The target was a DUF1905 domain-containing protein from Microbacterium.

Target sequence: MADPRLEVYRRDQVYPVRMIIEFDGDVFRWDAREDSAWFFTAVPPELSEEIREIPRPYRGFGSVRVRAQIGGSEWSTSIFPGSSGSYVLPLKKKVRDAESLVEGGPVSVRLEVLDG

Starting antibody Fv, with heavy and light chains each numbered sequentially: VH: DVQLQESGPSLVKPSQTLSLTCSVTGDEEAKLGASWIRKFPGNRLEYMGYVFLDGNKKYNPSLKSRISITRDTSKNQYYLDLNSVTTEDTATYYCANEEFEYWGQGTLVTVSA VL: DIVLTQSPATLSVTPGNSVSLSCRASQSINNFLHWYQQKSHESPRLLIKAASTLESGIPSRFSGSGSGTDFTLSINSVETEDFGMYFCQQLSKFPVTFGGGTKLEIK

A model of the two together, with the target as the first chain:
Amino acid sequence: MADPRLEVYRRDQVYPVRMIIEFDGDVFRWDAREDSAWFFTAVPPELSEEIREIPRPYRGFGSVRVRAQIGGSEWSTSIFPGSSGSYVLPLKKKVRDAESLVEGGPVSVRLEVLDG
Amino acid sequence: DVQLQESGPSLVKPSQTLSLTCSVTGDEEAKLGASWIRKFPGNRLEYMGYVFLDGNKKYNPSLKSRISITRDTSKNQYYLDLNSVTTEDTATYYCANEEFEYWGQGTLVTVSA
Amino acid sequence: DIVLTQSPATLSVTPGNSVSLSCRASQSINNFLHWYQQKSHESPRLLIKAASTLESGIPSRFSGSGSGTDFTLSINSVETEDFGMYFCQQLSKFPVTFGGGTKLEIK
């Protein structure tokens, strides 16, 4: 189970929302089957609920555009509503290699929610 | 350098199941799921639904009892099944990525006796 | 579902002239609207995101404006490759929906 350190930053409820979140999570393979090539980390449930309530465009998969930062890696991507109800952040091989992320290991993530 | 391609039969008889495949190549993020959209004669577009890599899915309520969207992650393929078709399901069927930036070329499916 | 009404249904224009295409939403969709071009036997091509953001690779003669319920796609100095269908799409509320289209044709 991830050990999330939950920090939520919200600028203004009346104007367009800019949300920056930081959390600690675990790297997991999307499917417990070892033939999966996909790795993720989950946005903690409380933060996922807050993200779900932000007015933003509804993208094809219900995804949310974010600016992600892990260590020295920073990139624009999407987080996706997973079957568990929490958003999941895909962890590309290039980022996993650069930041020495391994399955079951910890990851510290900063996400800025982008206005689509 | 993302490509989506629809495949399947071009002719289906009424009451049968329409089954299509979307094959995805290119960037890894393009392989996280697929949306299905169809275009009727007369240029009306309808969003049908999506499936995400982990099986999470959502369907247009207008189709909910007839539609199933599934995937095979090892093949990067996404499947549309539409049950109990009528001639009103005749359309060009497209798959697309999550931001609608990339669309397949479309496949015309005619439902006719 | 949110209904998008595009007008006119058909717009005839001589190349070199400028045109504007309208999309009206049945309720406020903020700026959550995309514009697409679709030519015969081709898939839709994304032109404009979020009402006014030009997609990479799209010529600067295309622009979008509006928010809330009224949106406009403008083409400054229409070129012969611009003829075809244009669709708006709302992304404010599931299911995402499309307008009925405007056919841009040579006068």

All structures and binding outcomes were predictions, obtained by evaluating modelled interfaces rather than by measurement.

The heavy F52K variant was set against the starting design, which served as the first baseline, and its predicted binding was far inferior. Heavy Phe52, in CDR-H2, had rested against Phe40, Phe80 and Val88 on the target's strands. With lysine, no reliable complex could be modelled. A flexible, charged side chain was probably a poor substitute for a ring on this hydrophobic patch.

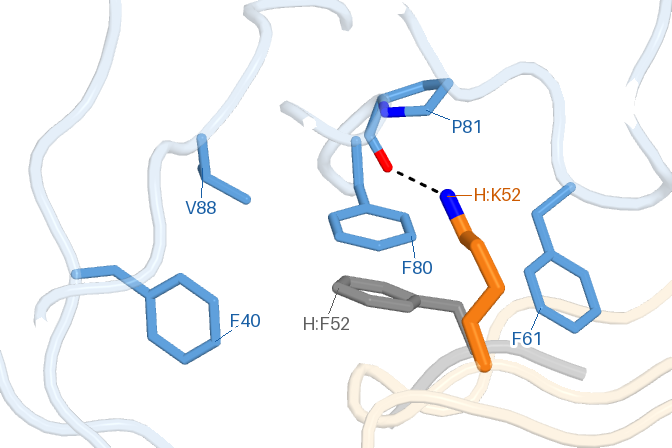
Heavy F52K is shown near target Phe40, Phe80 and Val88, with the old side chain gray, the new one orange and target residues blue. Dashes in these pictures mark polar contacts in a single prediction; some don't hold up in repeat predictions, and the text doesn't count them.

For heavy E99L, in CDR-H3, the prediction in a word was worse. The glutamate had formed salt bridges with target Arg59 and Arg65. Leucine still touched both arginines but could not balance their charge. Heavy Glu29 picked up a salt bridge to Arg65, apparently without making up the loss, while heavy Tyr50 gave up a backbone hydrogen bond to target Phe61.

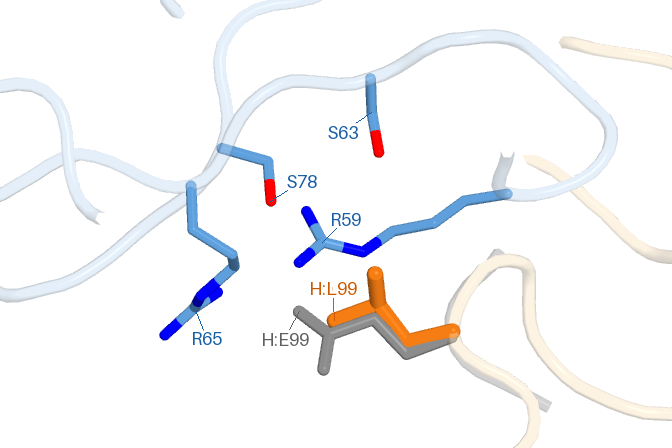
Heavy E99L is shown with target Arg59, Ser63, Arg65 and Ser78.

The complex bearing heavy F52Y was predicted to be looser than the baseline complex. Tyrosine retained the ring that had met target Phe40, Phe80 and Val88, yet its binding arrangement was too uncertain to interpret. Together with the lysine result, this suggested that the patch disfavored a polar group at the tip of the side chain.

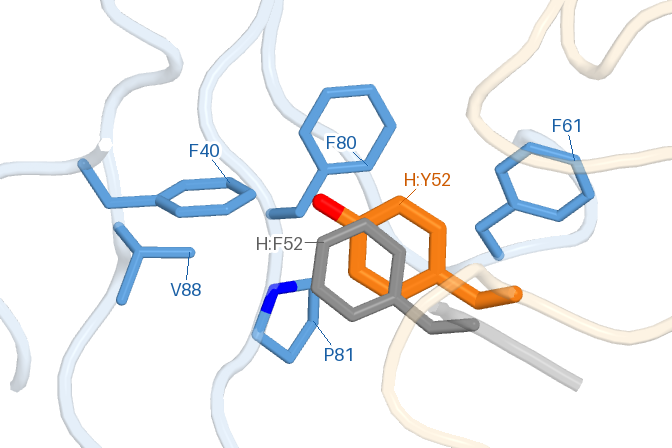
Heavy F52Y is shown with target Phe40, Phe80 and Val88.

The light S92E replacement, in CDR-L3, seemed to hurt predicted binding. Serine had only grazed target Tyr58, and glutamate merely brushed Arg56 and Tyr58, forming no salt bridge. These faint contacts did not explain the decline, although an unpaired charge beside an interface can be costly.

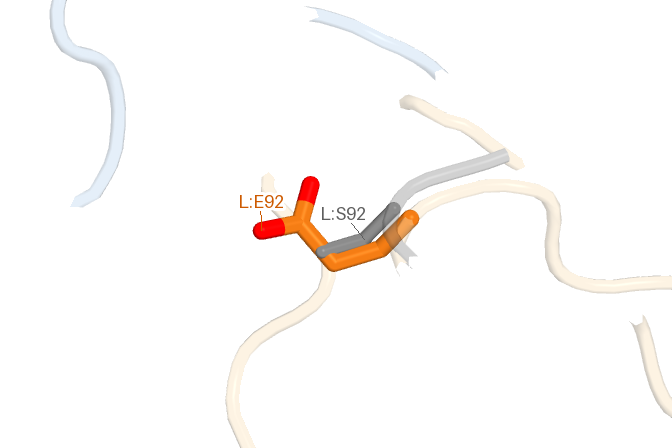
Light S92E is shown with no target residue close enough to be drawn.

A variant combining heavy E98N, light L91I and light S92W was compared with the baseline, and its computed binding was superior. In CDR-H3, heavy Asn98 kept the glutamate's contacts with target Gly60, Phe61, Ser63 and Phe80, while exchanging a hydrogen bond to Ser78 for one to the Phe61 backbone. A neutral amide may have suited these uncharged neighbors. Light Ile91 preserved the contact with target Pro57 and the backbone hydrogen bond to Tyr58, whose side chain now met heavy Tyr50 instead. Light Trp92 reached target Pro55, Arg56 and Pro57, offering a broad ring to a proline-rich loop that serine had left uncovered. This comparison could not apportion the credit, and all three replacements entered the baseline.

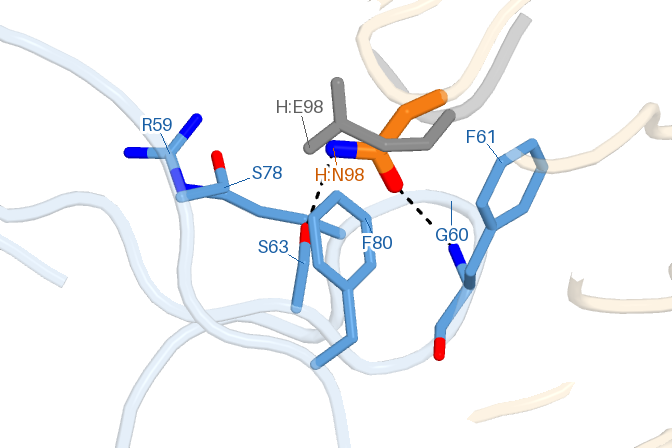
Heavy E98N is shown with target Gly60, Phe61, Ser63, Ser78 and Phe80.

Heavy G33F, S35T and D54S were introduced together, and the predicted result was, in short, much worse. In CDR-H1, Gly33 had lain just within reach of target Phe61, and Ser35 of Gly60 and Phe61. In CDR-H2, Asp54 had touched target Trp30 and Gly82 and hydrogen-bonded to Ser83. The variant yielded no dependable model of the complex. Crowding near Phe61 and disruption of the Ser83 bonds were both plausible causes, but could not be separated.

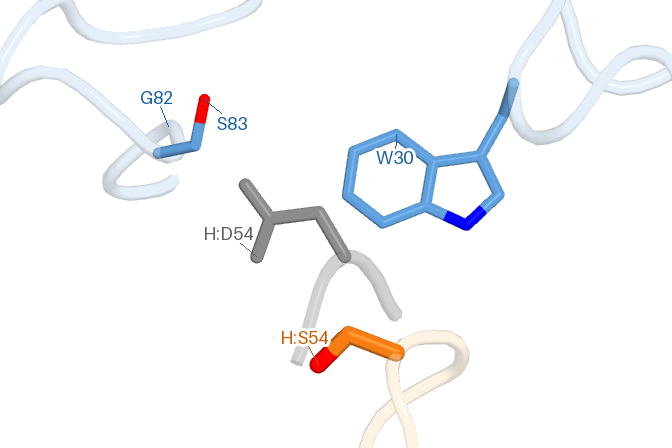
Heavy D54S is shown with target Trp30, Gly82 and Ser83.

With heavy G33D alone, the complex was expected to be far looser than that of the baseline. Where glycine had skimmed target Phe61, aspartate could not be placed with any assurance. Both variants that added a side chain here had fared badly, suggesting that the position offered little room or required glycine's backbone flexibility.

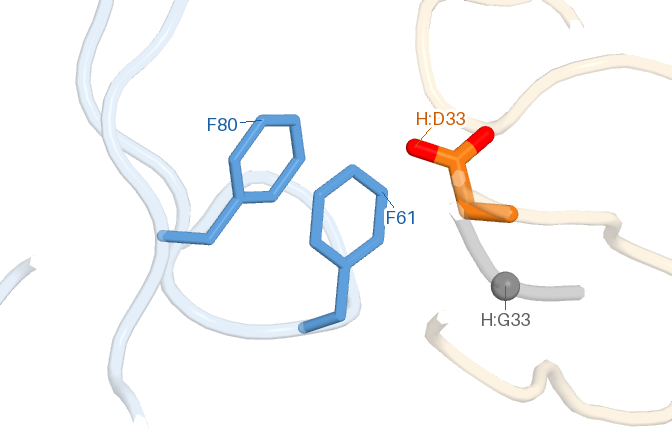
Heavy G33D is shown with target Phe61 and Phe80.

The heavy F100Y replacement, in CDR-H3, appeared to help predicted binding greatly and was carried into the baseline. Both rings lay against target Gly60, whose lack of a side chain allows close approach to the backbone. Heavy Asn56 regained a contact with target Gly82, but the added hydroxyl showed no hydrogen bond to the target. The contacts therefore left the size of the gain unexplained.

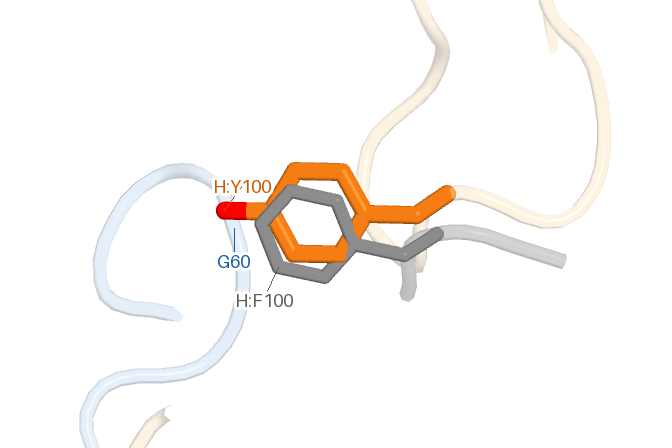
Heavy F100Y is shown with target Gly60.

When heavy L53I was set against this baseline, its modelled binding proved superior, and it too was retained. This CDR-H2 leucine had touched target Trp30, Trp38 and Phe40 and made a backbone hydrogen bond to Trp30. Isoleucine kept only the Trp38 contact, so added contact could not account for the improvement. Its branching close to the backbone may have favored a suitable loop shape.

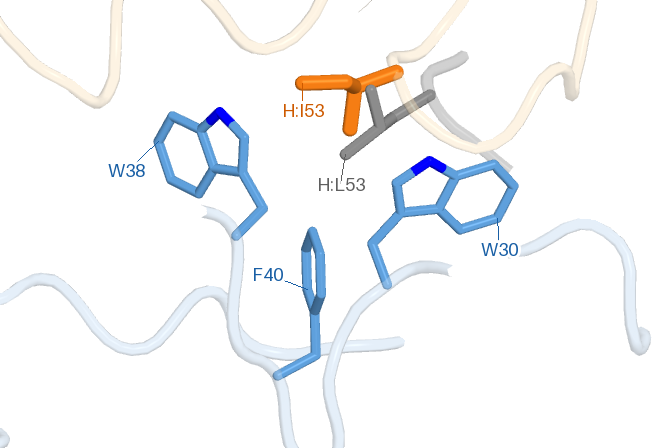
Heavy L53I is shown with target Trp30, Trp38 and Phe40.

The computed verdict on light I91L, which restored the original residue, was simply worse. Both residues touched target Pro57 and hydrogen-bonded to the Tyr58 backbone, but leucine leaned on Tyr58 where isoleucine had leaned on Arg59. Meanwhile, heavy Tyr50 and heavy Lys58 lost their contacts with target Tyr58. Isoleucine thus had value of its own, perhaps because it left that ring free to meet the heavy chain.

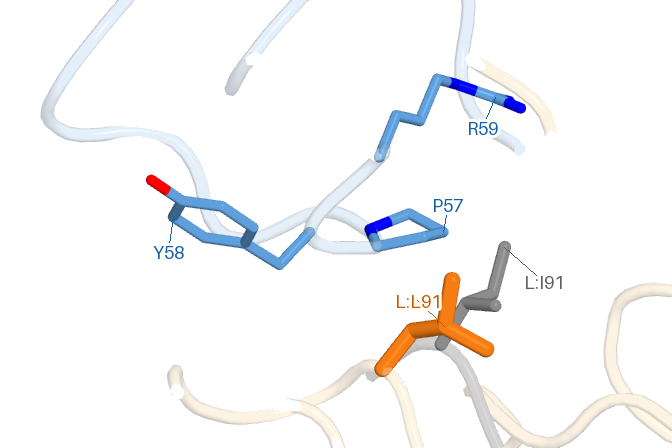
Light I91L is shown with target Pro57, Tyr58 and Arg59.

The complex containing heavy Y50V was predicted to be much looser than the baseline complex. Tyr50, in CDR-H2, had lain against target Tyr58 and Phe61, hydrogen-bonding to the former and to the backbone of the latter. Valine, short and nonpolar, scarcely reached Phe61. Heavy Asn56 and Lys58 gained contact with that residue, but apparently could not replace tyrosine's combination of ring and hydroxyl.

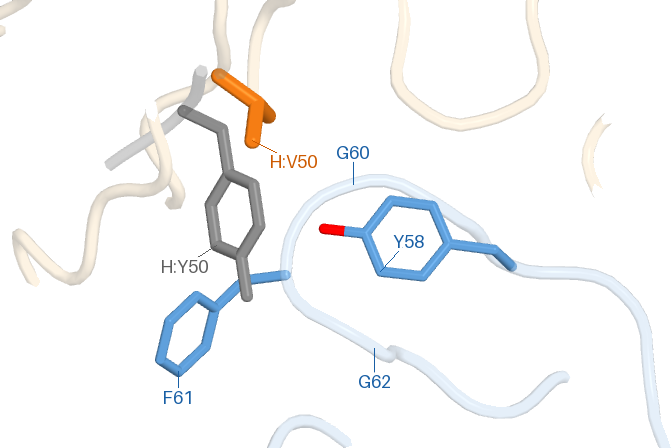
Heavy Y50V is shown with target Tyr58, Gly60, Phe61 and Gly62.

The combination of heavy E29R, heavy Y50W and light I91L seemed to weaken binding in the model. In CDR-H1, Arg29 lost the glutamate's hydrogen bond to target Thr77 and found no lasting partner. Heavy Trp50 still hydrogen-bonded to target Tyr58 and touched Phe61, but lacked the ring contact with Tyr58 and the bond to the Phe61 backbone. Light Leu91 kept only its backbone bond to Tyr58. Since I91L had been unfavorable alone, neither heavy replacement could be assigned the blame.

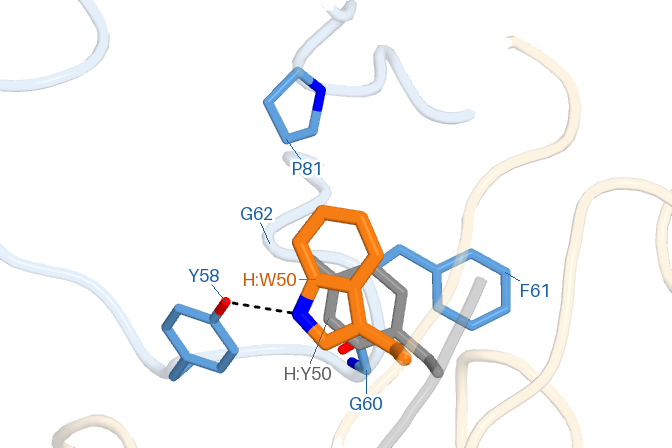
Heavy Y50W is shown with target Tyr58, Gly60, Phe61 and Pro81.

The light K93L variant was compared with the baseline, and its predicted binding was essentially indistinguishable. This CDR-L3 lysine had only glanced off target Tyr58, and leucine made no persistent contact. The position evidently contributed little to the interface, and lysine remained.

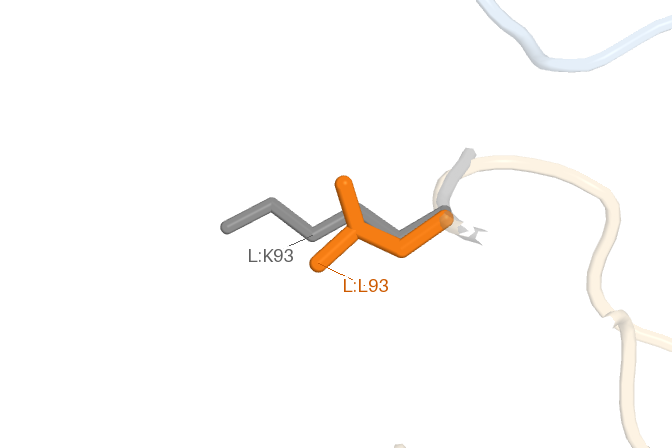
Light K93L is shown with no target residue near enough to appear.

Briefly put, the prediction for heavy Y100G was far worse. Removing the ring abolished the contact with target Gly60, and light Trp92 also lost touch with target Pro55. The aromatic side chain may therefore have both covered the target backbone and supported the arrangement of the antibody's loops.

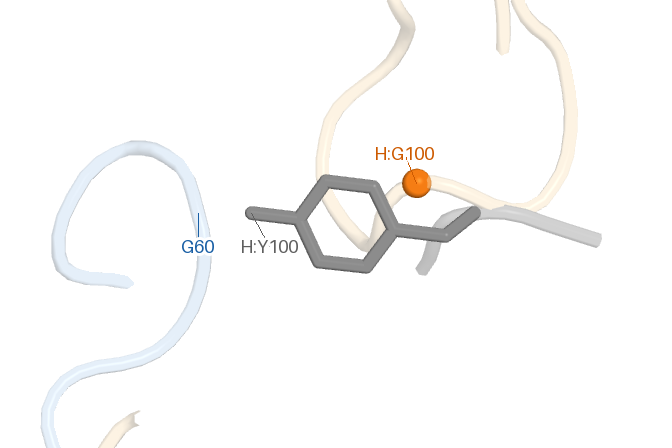
Heavy Y100G is shown with target Gly60.

The complex bearing heavy L32P was expected to be far looser than that of the baseline. Leu32, in CDR-H1, had nestled among target Trp38, Phe40, Phe80 and Pro90, whereas proline reached only Trp38 and Phe80. Hydrogen bonds from heavy Glu29 to target Thr77 and from heavy Asn98 to the target Phe61 backbone also disappeared. Proline probably both underfilled the site and constrained the loop unfavorably.

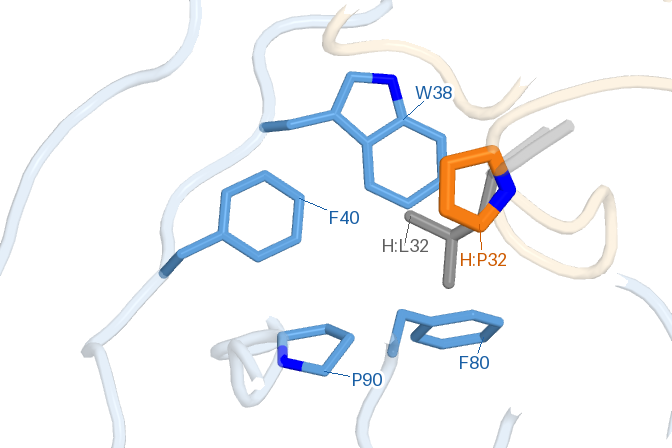
Heavy L32P is shown with target Trp38, Phe40, Phe80 and Pro90.

The best design carried heavy L53I, E98N and F100Y with light L91I and S92W. Its interface was modelled with confidence, and its predicted binding was far better than that of the starting design.

Final sequence: VH: DVQLQESGPSLVKPSQTLSLTCSVTGDEEAKLGASWIRKFPGNRLEYMGYVFIDGNKKYNPSLKSRISITRDTSKNQYYLDLNSVTTEDTATYYCANNEYEYWGQGTLVTVSA VL: DIVLTQSPATLSVTPGNSVSLSCRASQSINNFLHWYQQKSHESPRLLIKAASTLESGIPSRFSGSGSGTDFTLSINSVETEDFGMYFCQQIWKFPVTFGGGTKLEIK

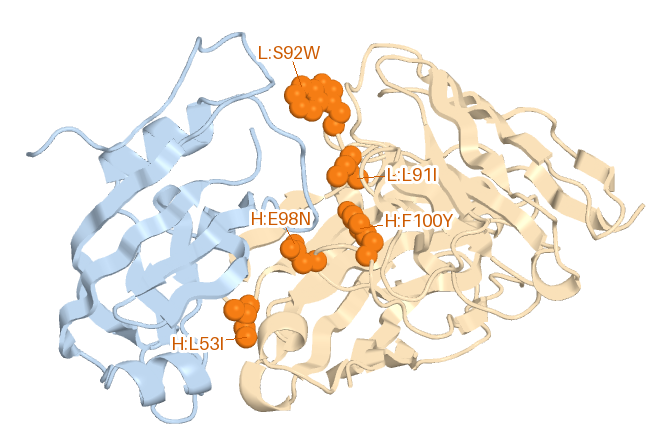
The whole final complex is shown with the target pale blue, the binder pale orange and the side chains that differ from the start as orange spheres.

Overall, the predictions favored nonpolar side chains on the target's hydrophobic face around Trp38, Phe40, Phe80 and Val88, supplied by heavy Leu32, Phe52 and Ile53. Along the target loop from Pro55 to Phe61, they favored tyrosines at heavy 50 and 100 and isoleucine at light 91, with light Trp92 and heavy Asn98 supported only as part of a combination. An acidic residue at heavy 99 suited target Arg65, and heavy Asp54 supplied hydrogen bonds to target Ser83, although it was never varied alone. The predictions argued against polar tips at heavy 52, small residues at heavy 50 or 100, proline at heavy 32, added side chains at heavy 33 and glutamate at light 92.